Designing a minibinder against a Clostridium ABM domain-containing protein

The target was an ABM domain-containing protein from Clostridium.

Target sequence: MIIITAKSIVKQDKIDEFINLAKELVKKSVKESGCISYNLYQDINYENMFTFIEEWESKKAIKSHNDSDHFKTIVPELEKLREKSADINLYKKI

Starting binder sequence: GEEEEEEQVRFFRPRLREFMKDRRRRLGLTEEEEEQEIENMVKFYRLFIDDGDISDEELAFFAF

Here is the predicted structure of the unmutated complex.
Amino acid sequence: MIIITAKSIVKQDKIDEFINLAKELVKKSVKESGCISYNLYQDINYENMFTFIEEWESKKAIKSHNDSDHFKTIVPELEKLREKSADINLYKKI
Amino acid sequence: GEEEEEEQVRFFRPRLREFMKDRRRRLGLTEEEEEQEIENMVKFYRLFIDDGDISDEELAFFAF
Repeated sequence: MIIITAKSIVKQDKIDEFINLAKELVKKSVKESGCISYNLYQDINYENMFTFIEEWESKKAIKSHNDSDHFKTIVPELEKLREKSADINLYKKI
Repeated sequence: GEEEEEEQVRFFRPRLREFMKDRRRRLGLTEEEEEQEIENMVKFYRLFIDDGDISDEELAFFAF
């Protein structure tokens, strides 16, 4: 099991657009084989800060996710809505 | 081991910058933004390093 966190700082005037697109990404990603969970969270203190927290069964599942049509279609659009590149971190359970 | 992995990562960074050249030009990334994307890609490279079966093109997609 591999955990991915992806923190985004979203342009202040793009928050609603980011939420709509990100929810579509979540909806499609949770259906993938090897996706244990895929959720979007908003920071309690900073309305323009969001974190995806993803759980994957394997490295192969992560590769398949990144090769998917929904990833290739939606993620580039999310990038345009962020202030800067996401802060991505990877974890394993110990 | 760990010394071999750090050597592979050290040579991977310049290769990745060259691979991303078109992307940087199209998006107008600042130096700081490029470094964050490079660091994201390196994190995924470390994840797949022992598989020996991942291309620079595949790693570029992980950075998003």

All structures and binding effects described here were computed, not measured.

With E58D and F62M, the binder's engagement with the target likely remained steady. Asp58 kept the salt bridge to target Lys63 while avoiding the like charge of target Asp67. Met62 only grazed target Asn66, which the phenylalanine had rested against. The starting design remained the current lead.

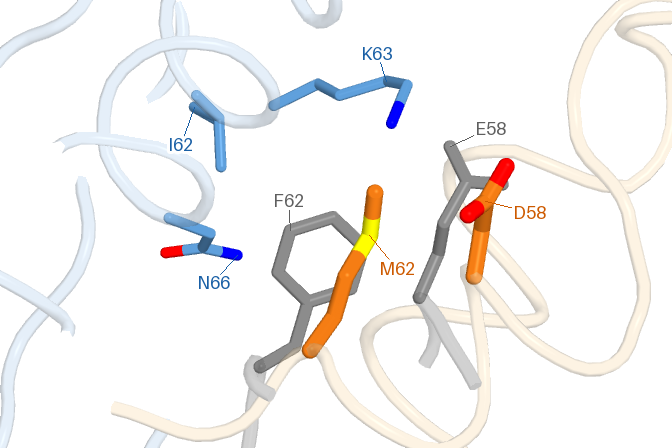
F62M and E58D near target Ile62, Lys63 and Asn66, with old side chains gray, new ones orange and target residues blue. Throughout, dashed lines are the polar contacts of just the one model drawn; only those that persist from model to model count as bonds in the text.

Introducing Q36F and E58R left predicted affinity about the same. Phe36 lay against target Asp87 as well as Ser85, but Arg58 gave up the salt bridge to target Lys63, and binder Lys43 lost its own to Asp87. Gains and losses may have cancelled.

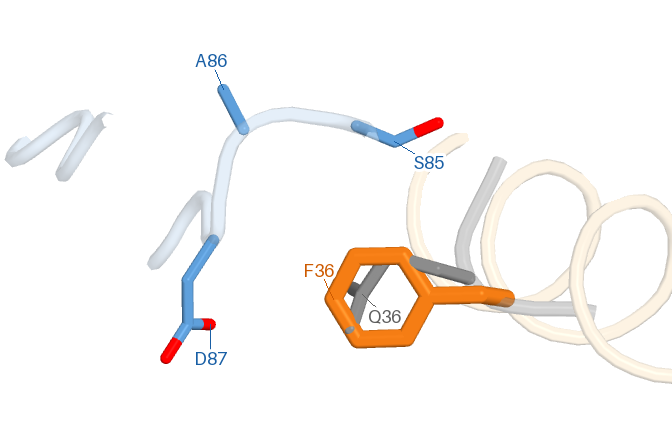
Q36F with target Ser85, Ala86 and Asp87.

The binder bearing F11A, F61N and F64D was predicted to perform like the current lead. Positions 11 and 61 had little contact to lose. At the binder's C-terminus, Asp64 traded hydrophobic contact with target Val75 for a place near the like charge of target Glu79, at no evident net cost.

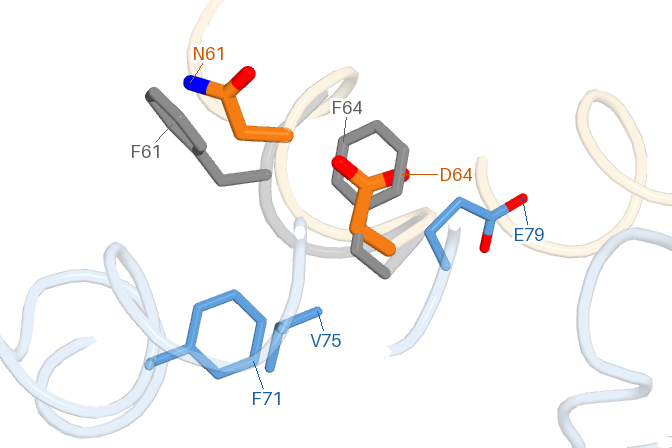
F64D and F61N with target Phe71, Val75 and Glu79.

The L27S, E33D and F64N variant was modelled as neither stronger nor weaker. Asp33 gained hydrogen bonds with target Ser85 and leaned on target Lys84, whereas Ser27 and Asn64 made no lasting contact.

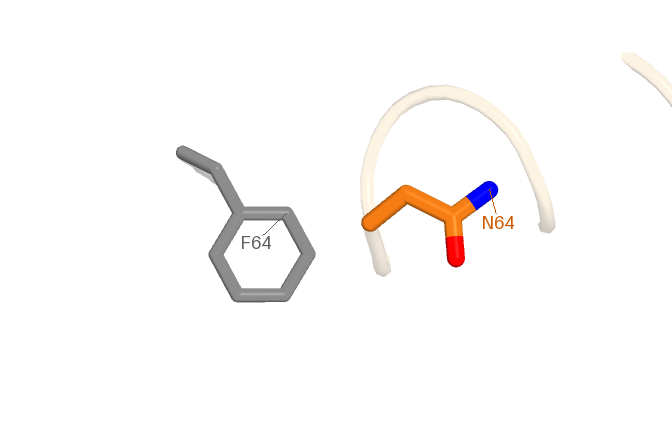
F64N, with the old binder laid onto the new pose and no target residue close enough to draw.

For Q8R, the interface was predicted to bind no differently. Neither side chain at this position in the binder's first helix held any contact with the target.

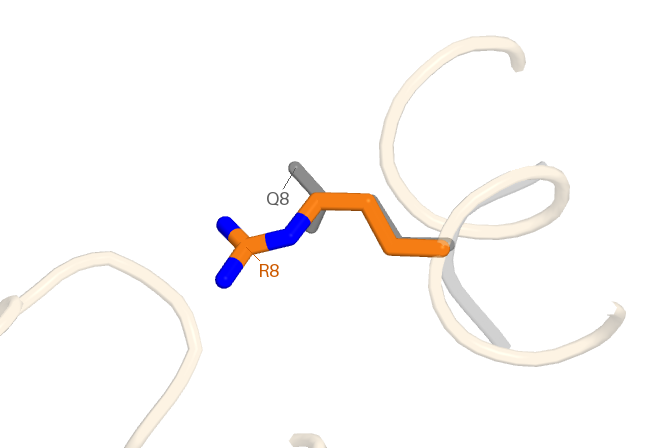
Q8R, with no target residue near enough to show.

Under F44I and F64M, computed affinity held steady. The smaller Ile44 lost the phenylalanine's contacts with target Ile4, Ile88 and Leu90. Perhaps in compensation, Met64 extended from target Val75 to Pro76, Glu79 and Arg82, and binder Phe61 settled against target Phe71 and Pro76.

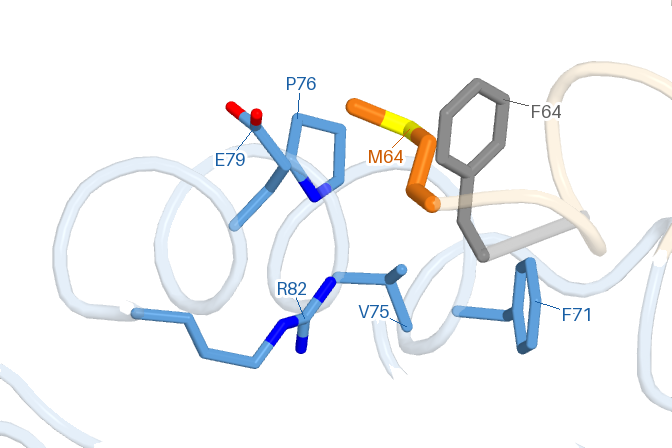
F64M with target Phe71, Val75, Pro76, Glu79 and Arg82.

With E37Y, F61R and F62Q, engagement was expected to stay level. Arg61 formed hydrogen bonds to target Asn66 and a salt bridge to Asp67, but approached the positive Lys72. Gln62 preserved contact with Asn66. Tyr37 lost the hydrogen bond to target Ser85, and binder Arg23 lost its salt bridge to target Glu79.

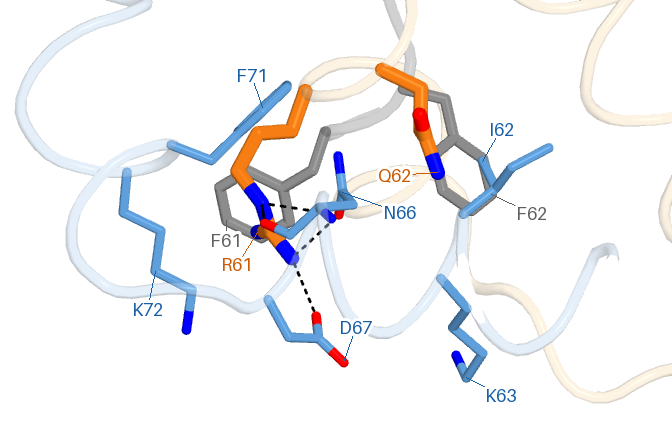
F61R and F62Q with target Asn66, Asp67, Phe71 and Lys72.

Introducing E33D, I54V and F62M increased predicted affinity, and this variant became the current lead. The shorter Asp33 hydrogen-bonded with target Ser85, which the glutamate had only brushed. Val54 gained contact with target Lys63, and Met62 stayed against Asn66. E33D and F62M had each appeared in neutral variants, so no single mutation could take the credit.

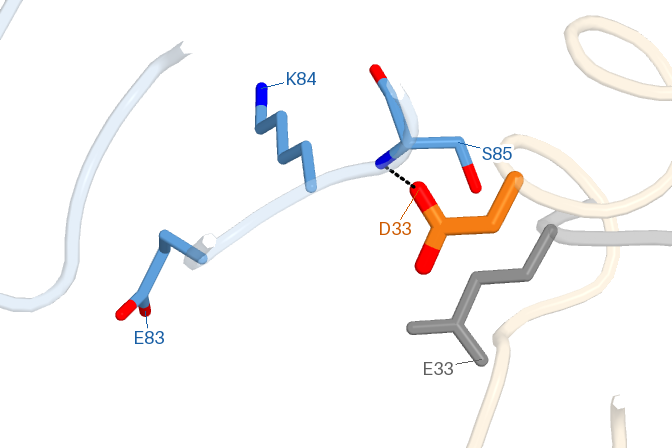
E33D with target Glu83, Lys84 and Ser85.

The binder bearing L27Q, L47F and E58A was predicted to underperform the current lead. It could not be placed reliably on the target, leaving only the old contacts as clues. Leu47 had nestled among target Ile2, Lys59 and Leu90, where a rigid ring might fit poorly, and Ala58 could not form the salt bridge to target Lys63.

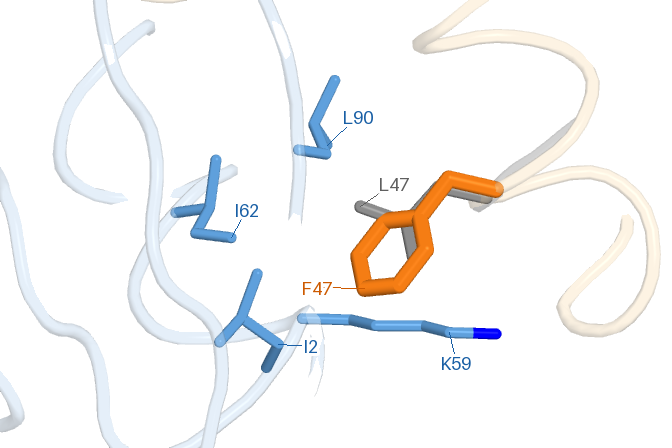
L47F with target Ile2, Lys59, Ile62 and Leu90.

The A63G variant was modelled as the stronger binder and became the current lead. Gly63 itself only skimmed target Ile4, Ala6, Glu54 and Ile88, and binder Val54 left target Lys63. However, neighboring Phe64 now reached target Phe52, and binder Gln36 met target Ala86. Glycine's small size and backbone freedom probably let the tail settle deeper into the target.

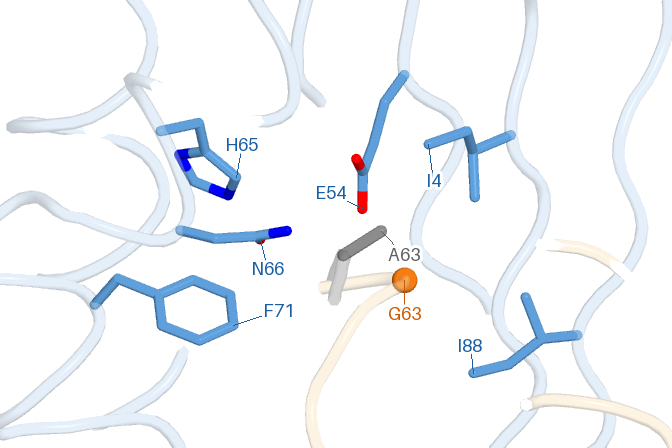
A63G with target Ile4, Glu54, His65, Asn66, Phe71 and Ile88.

For N40F, F44L and M62S, the interface was predicted to bind far worse, and no dependable pose emerged. Asn40, in the binder's second helix, had hydrogen-bonded to the backbone of target Ala86 and Ile88, which a phenylalanine side chain cannot do. Shrinking Phe44 and Met62 may have added to the loss.

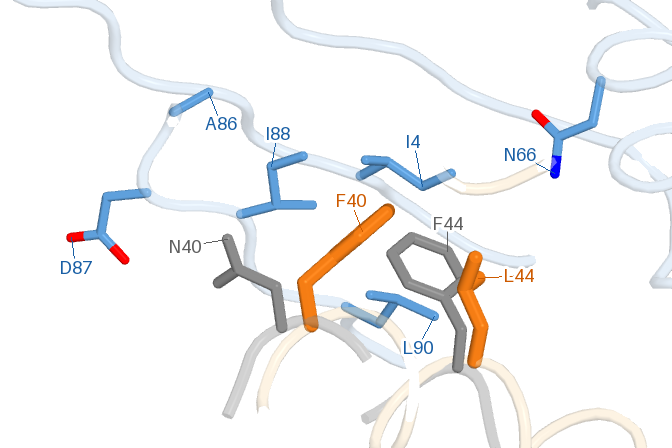
N40F and F44L with target Ile4, Ala86, Asp87, Ile88 and Leu90.

Under E5V, E18P and F64D, computed affinity went up, giving a new lead. Positions 5 and 18 stayed clear of the target. Asp64 kept the backbone hydrogen bonds to target Tyr38 and His65 and the contact with Phe52, and traded some hydrophobic packing for a salt bridge to Arg82. Binder Leu27 also gained contact with target Glu79 and Lys80, and Val54 returned to target Lys63. F64D had been part of a neutral variant when position 63 was alanine, suggesting that the aspartate needed Gly63 to reach its partner.

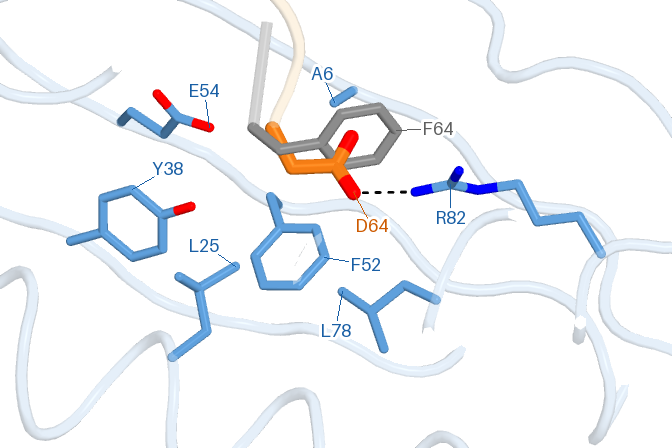
F64D with target Ala6, Tyr38, Phe52, Glu54 and Arg82.

With G63A and D64F, which restored the original last two residues, engagement likely faded. Position 63 lost a backbone hydrogen bond to target Asn66. Phe64 lost the interactions with target Tyr38, Phe52, His65 and Arg82, and merely brushed Phe71, Val75 and Glu79. Since Val5 and Pro18 remained, the tail appeared central to the earlier gains.

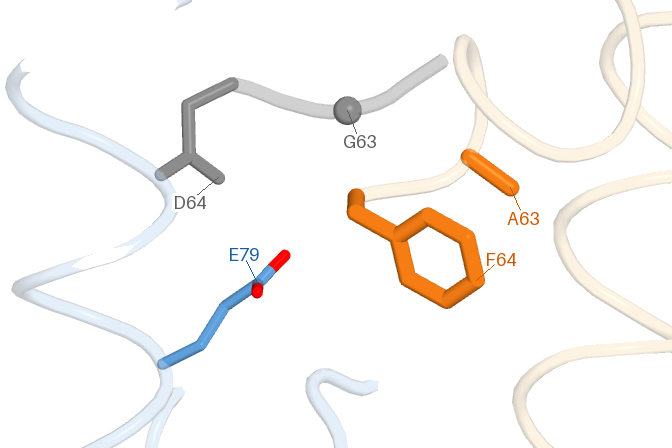
D64F and G63A near target Glu79, with the old binder laid onto the new pose.

Introducing D33A and N40S sharply decreased predicted affinity and left the binding pose uncertain. Both original residues had hydrogen-bonded along the target stretch from Ser85 to Ile88. Alanine has no polar side chain, and serine may be too short to replace the asparagine amide, though the two effects were not separated.

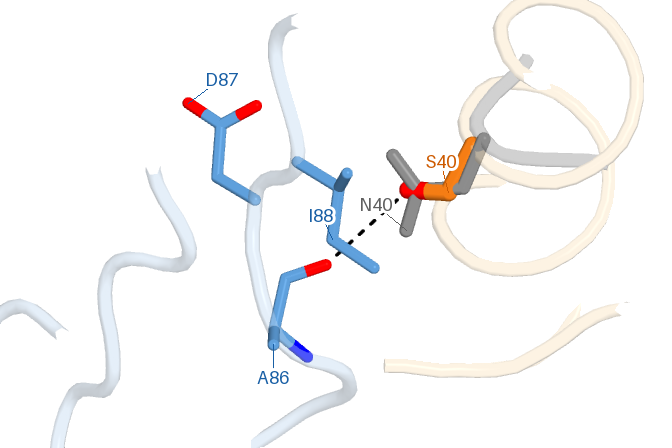
N40S with target Ala86, Asp87 and Ile88.

The binder bearing L27Y and G63A was predicted to fall far short of the current lead. Tyr27 touched target Lys80 but no longer Glu79. Ala63 lost the hydrogen bond to target Asn66, and the unchanged Asp64 let go of target Tyr38 and Phe52. This again suggested that glycine positioned the tail, although the tyrosine may also have contributed.

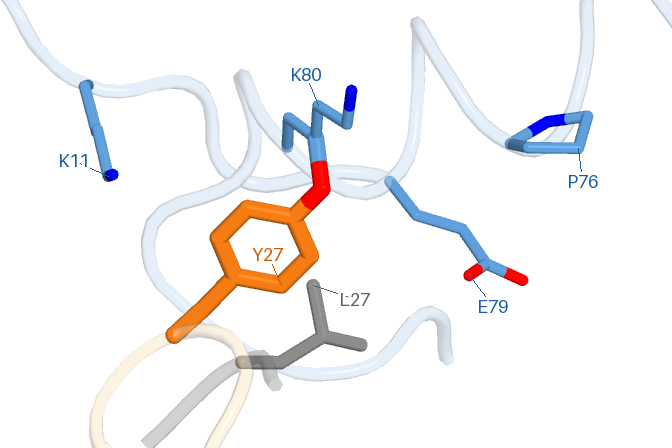
L27Y with target Lys11, Pro76, Glu79 and Lys80.

The Q36Y, L47Y and F61M variant was modelled as a much weaker binder, with no convincing placement. Changes at positions 36 and 61 had been tolerated before, which cast suspicion on Tyr47. Like phenylalanine, it may have been too bulky for the site formed by target Ile2, Lys59 and Leu90.

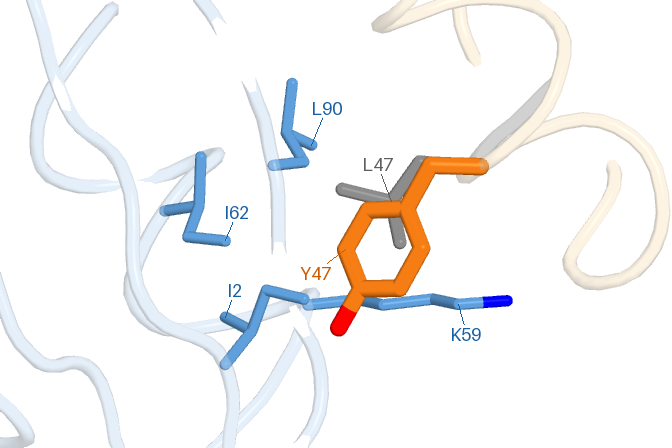
L47Y with target Ile2, Lys59, Ile62 and Leu90.

For E58D and F61I, the interface was predicted to bind better, and this variant became the current lead. Asp58, in the binder's third helix, kept the salt bridge to target Lys63 and now also nestled against it, though it remained near Asp67. Ile61 only grazed target Asn66 and Phe71, as phenylalanine had, and binder Gly63 lost its hydrogen bond. These small shifts did not clearly explain the gain.

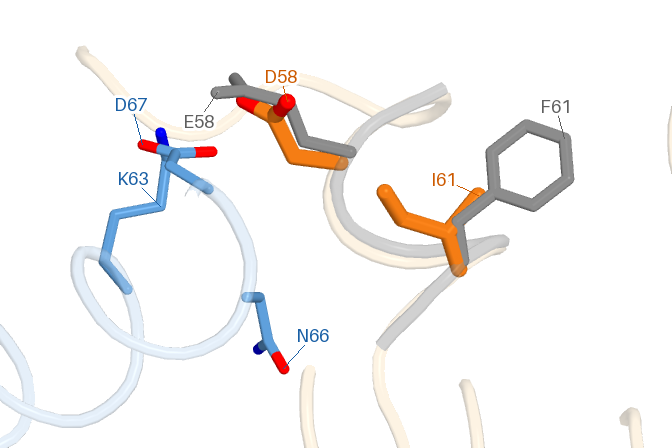
E58D and F61I with target Lys63, Asn66 and Asp67.

Under R10A, R24K and Y45F, computed affinity fell steeply. None of these positions held a target contact before or after, yet binder Leu27, Phe48 and Val54 lost touch with target Glu79, Ile62 and Lys63, respectively. The mutations may have disturbed the binder's own fold, but the contacts did not establish a cause.

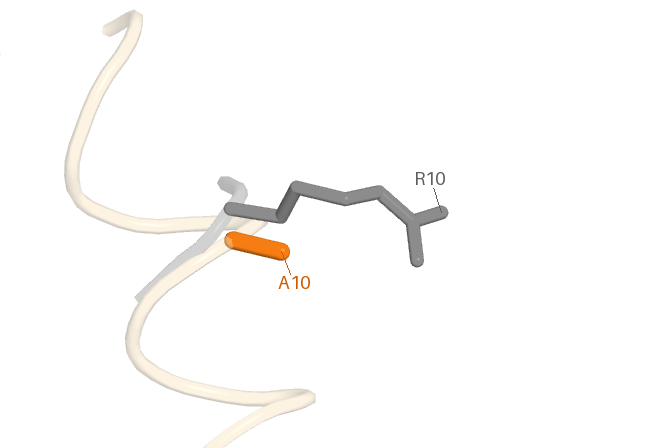
R10A, with no target residue within drawing range.

The best design overall was the lead produced by E58D and F61I, which also carried E5V, E18P, E33D, I54V, F62M, A63G and F64D. It was predicted to bind far better than the starting design, with a confidently modelled interface.

Final binder sequence: GEEEVEEQVRFFRPRLRPFMKDRRRRLGLTEEDEEQEIENMVKFYRLFIDDGDVSDEDLAIMGD

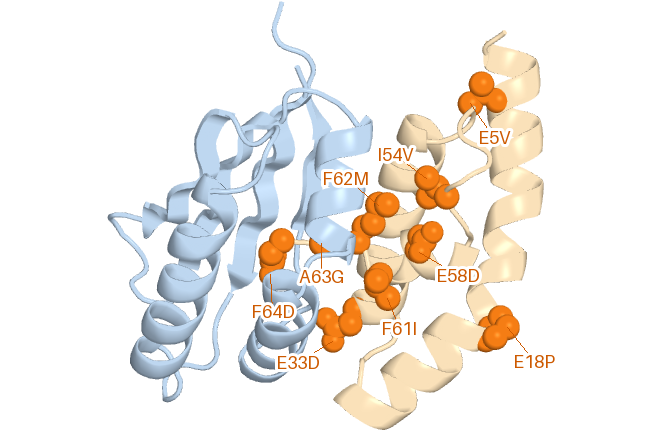
The whole final complex, with the target pale blue, the binder pale orange and side chains that differ from the start as orange spheres.

The predictions favored a binder whose second helix followed the target stretch from Ser85 to Leu90, with hydrogen bonds from Asp33, Glu37, Asn40 and Lys43. Beside these, hydrophobic Phe44, Leu47 and Phe48 covered target Ile2, Ile4, Ile62, Ile88 and Leu90. At the edges, acidic binder residues 51 and 58 paired with target Lys59 and Lys63, and binder Arg23 paired with target Glu79. The clearest preference was for glycine at binder position 63, followed by an aspartate able to reach target Tyr38, Phe52, His65 and Arg82.

The predictions argued against restoring alanine at binder position 63 and, less directly because other mutations came along, against replacing Asn40 or putting an aromatic ring at position 47. They also favored keeping binder Arg10, Arg24 and Tyr45, which made no lasting target contact but proved costly to change together.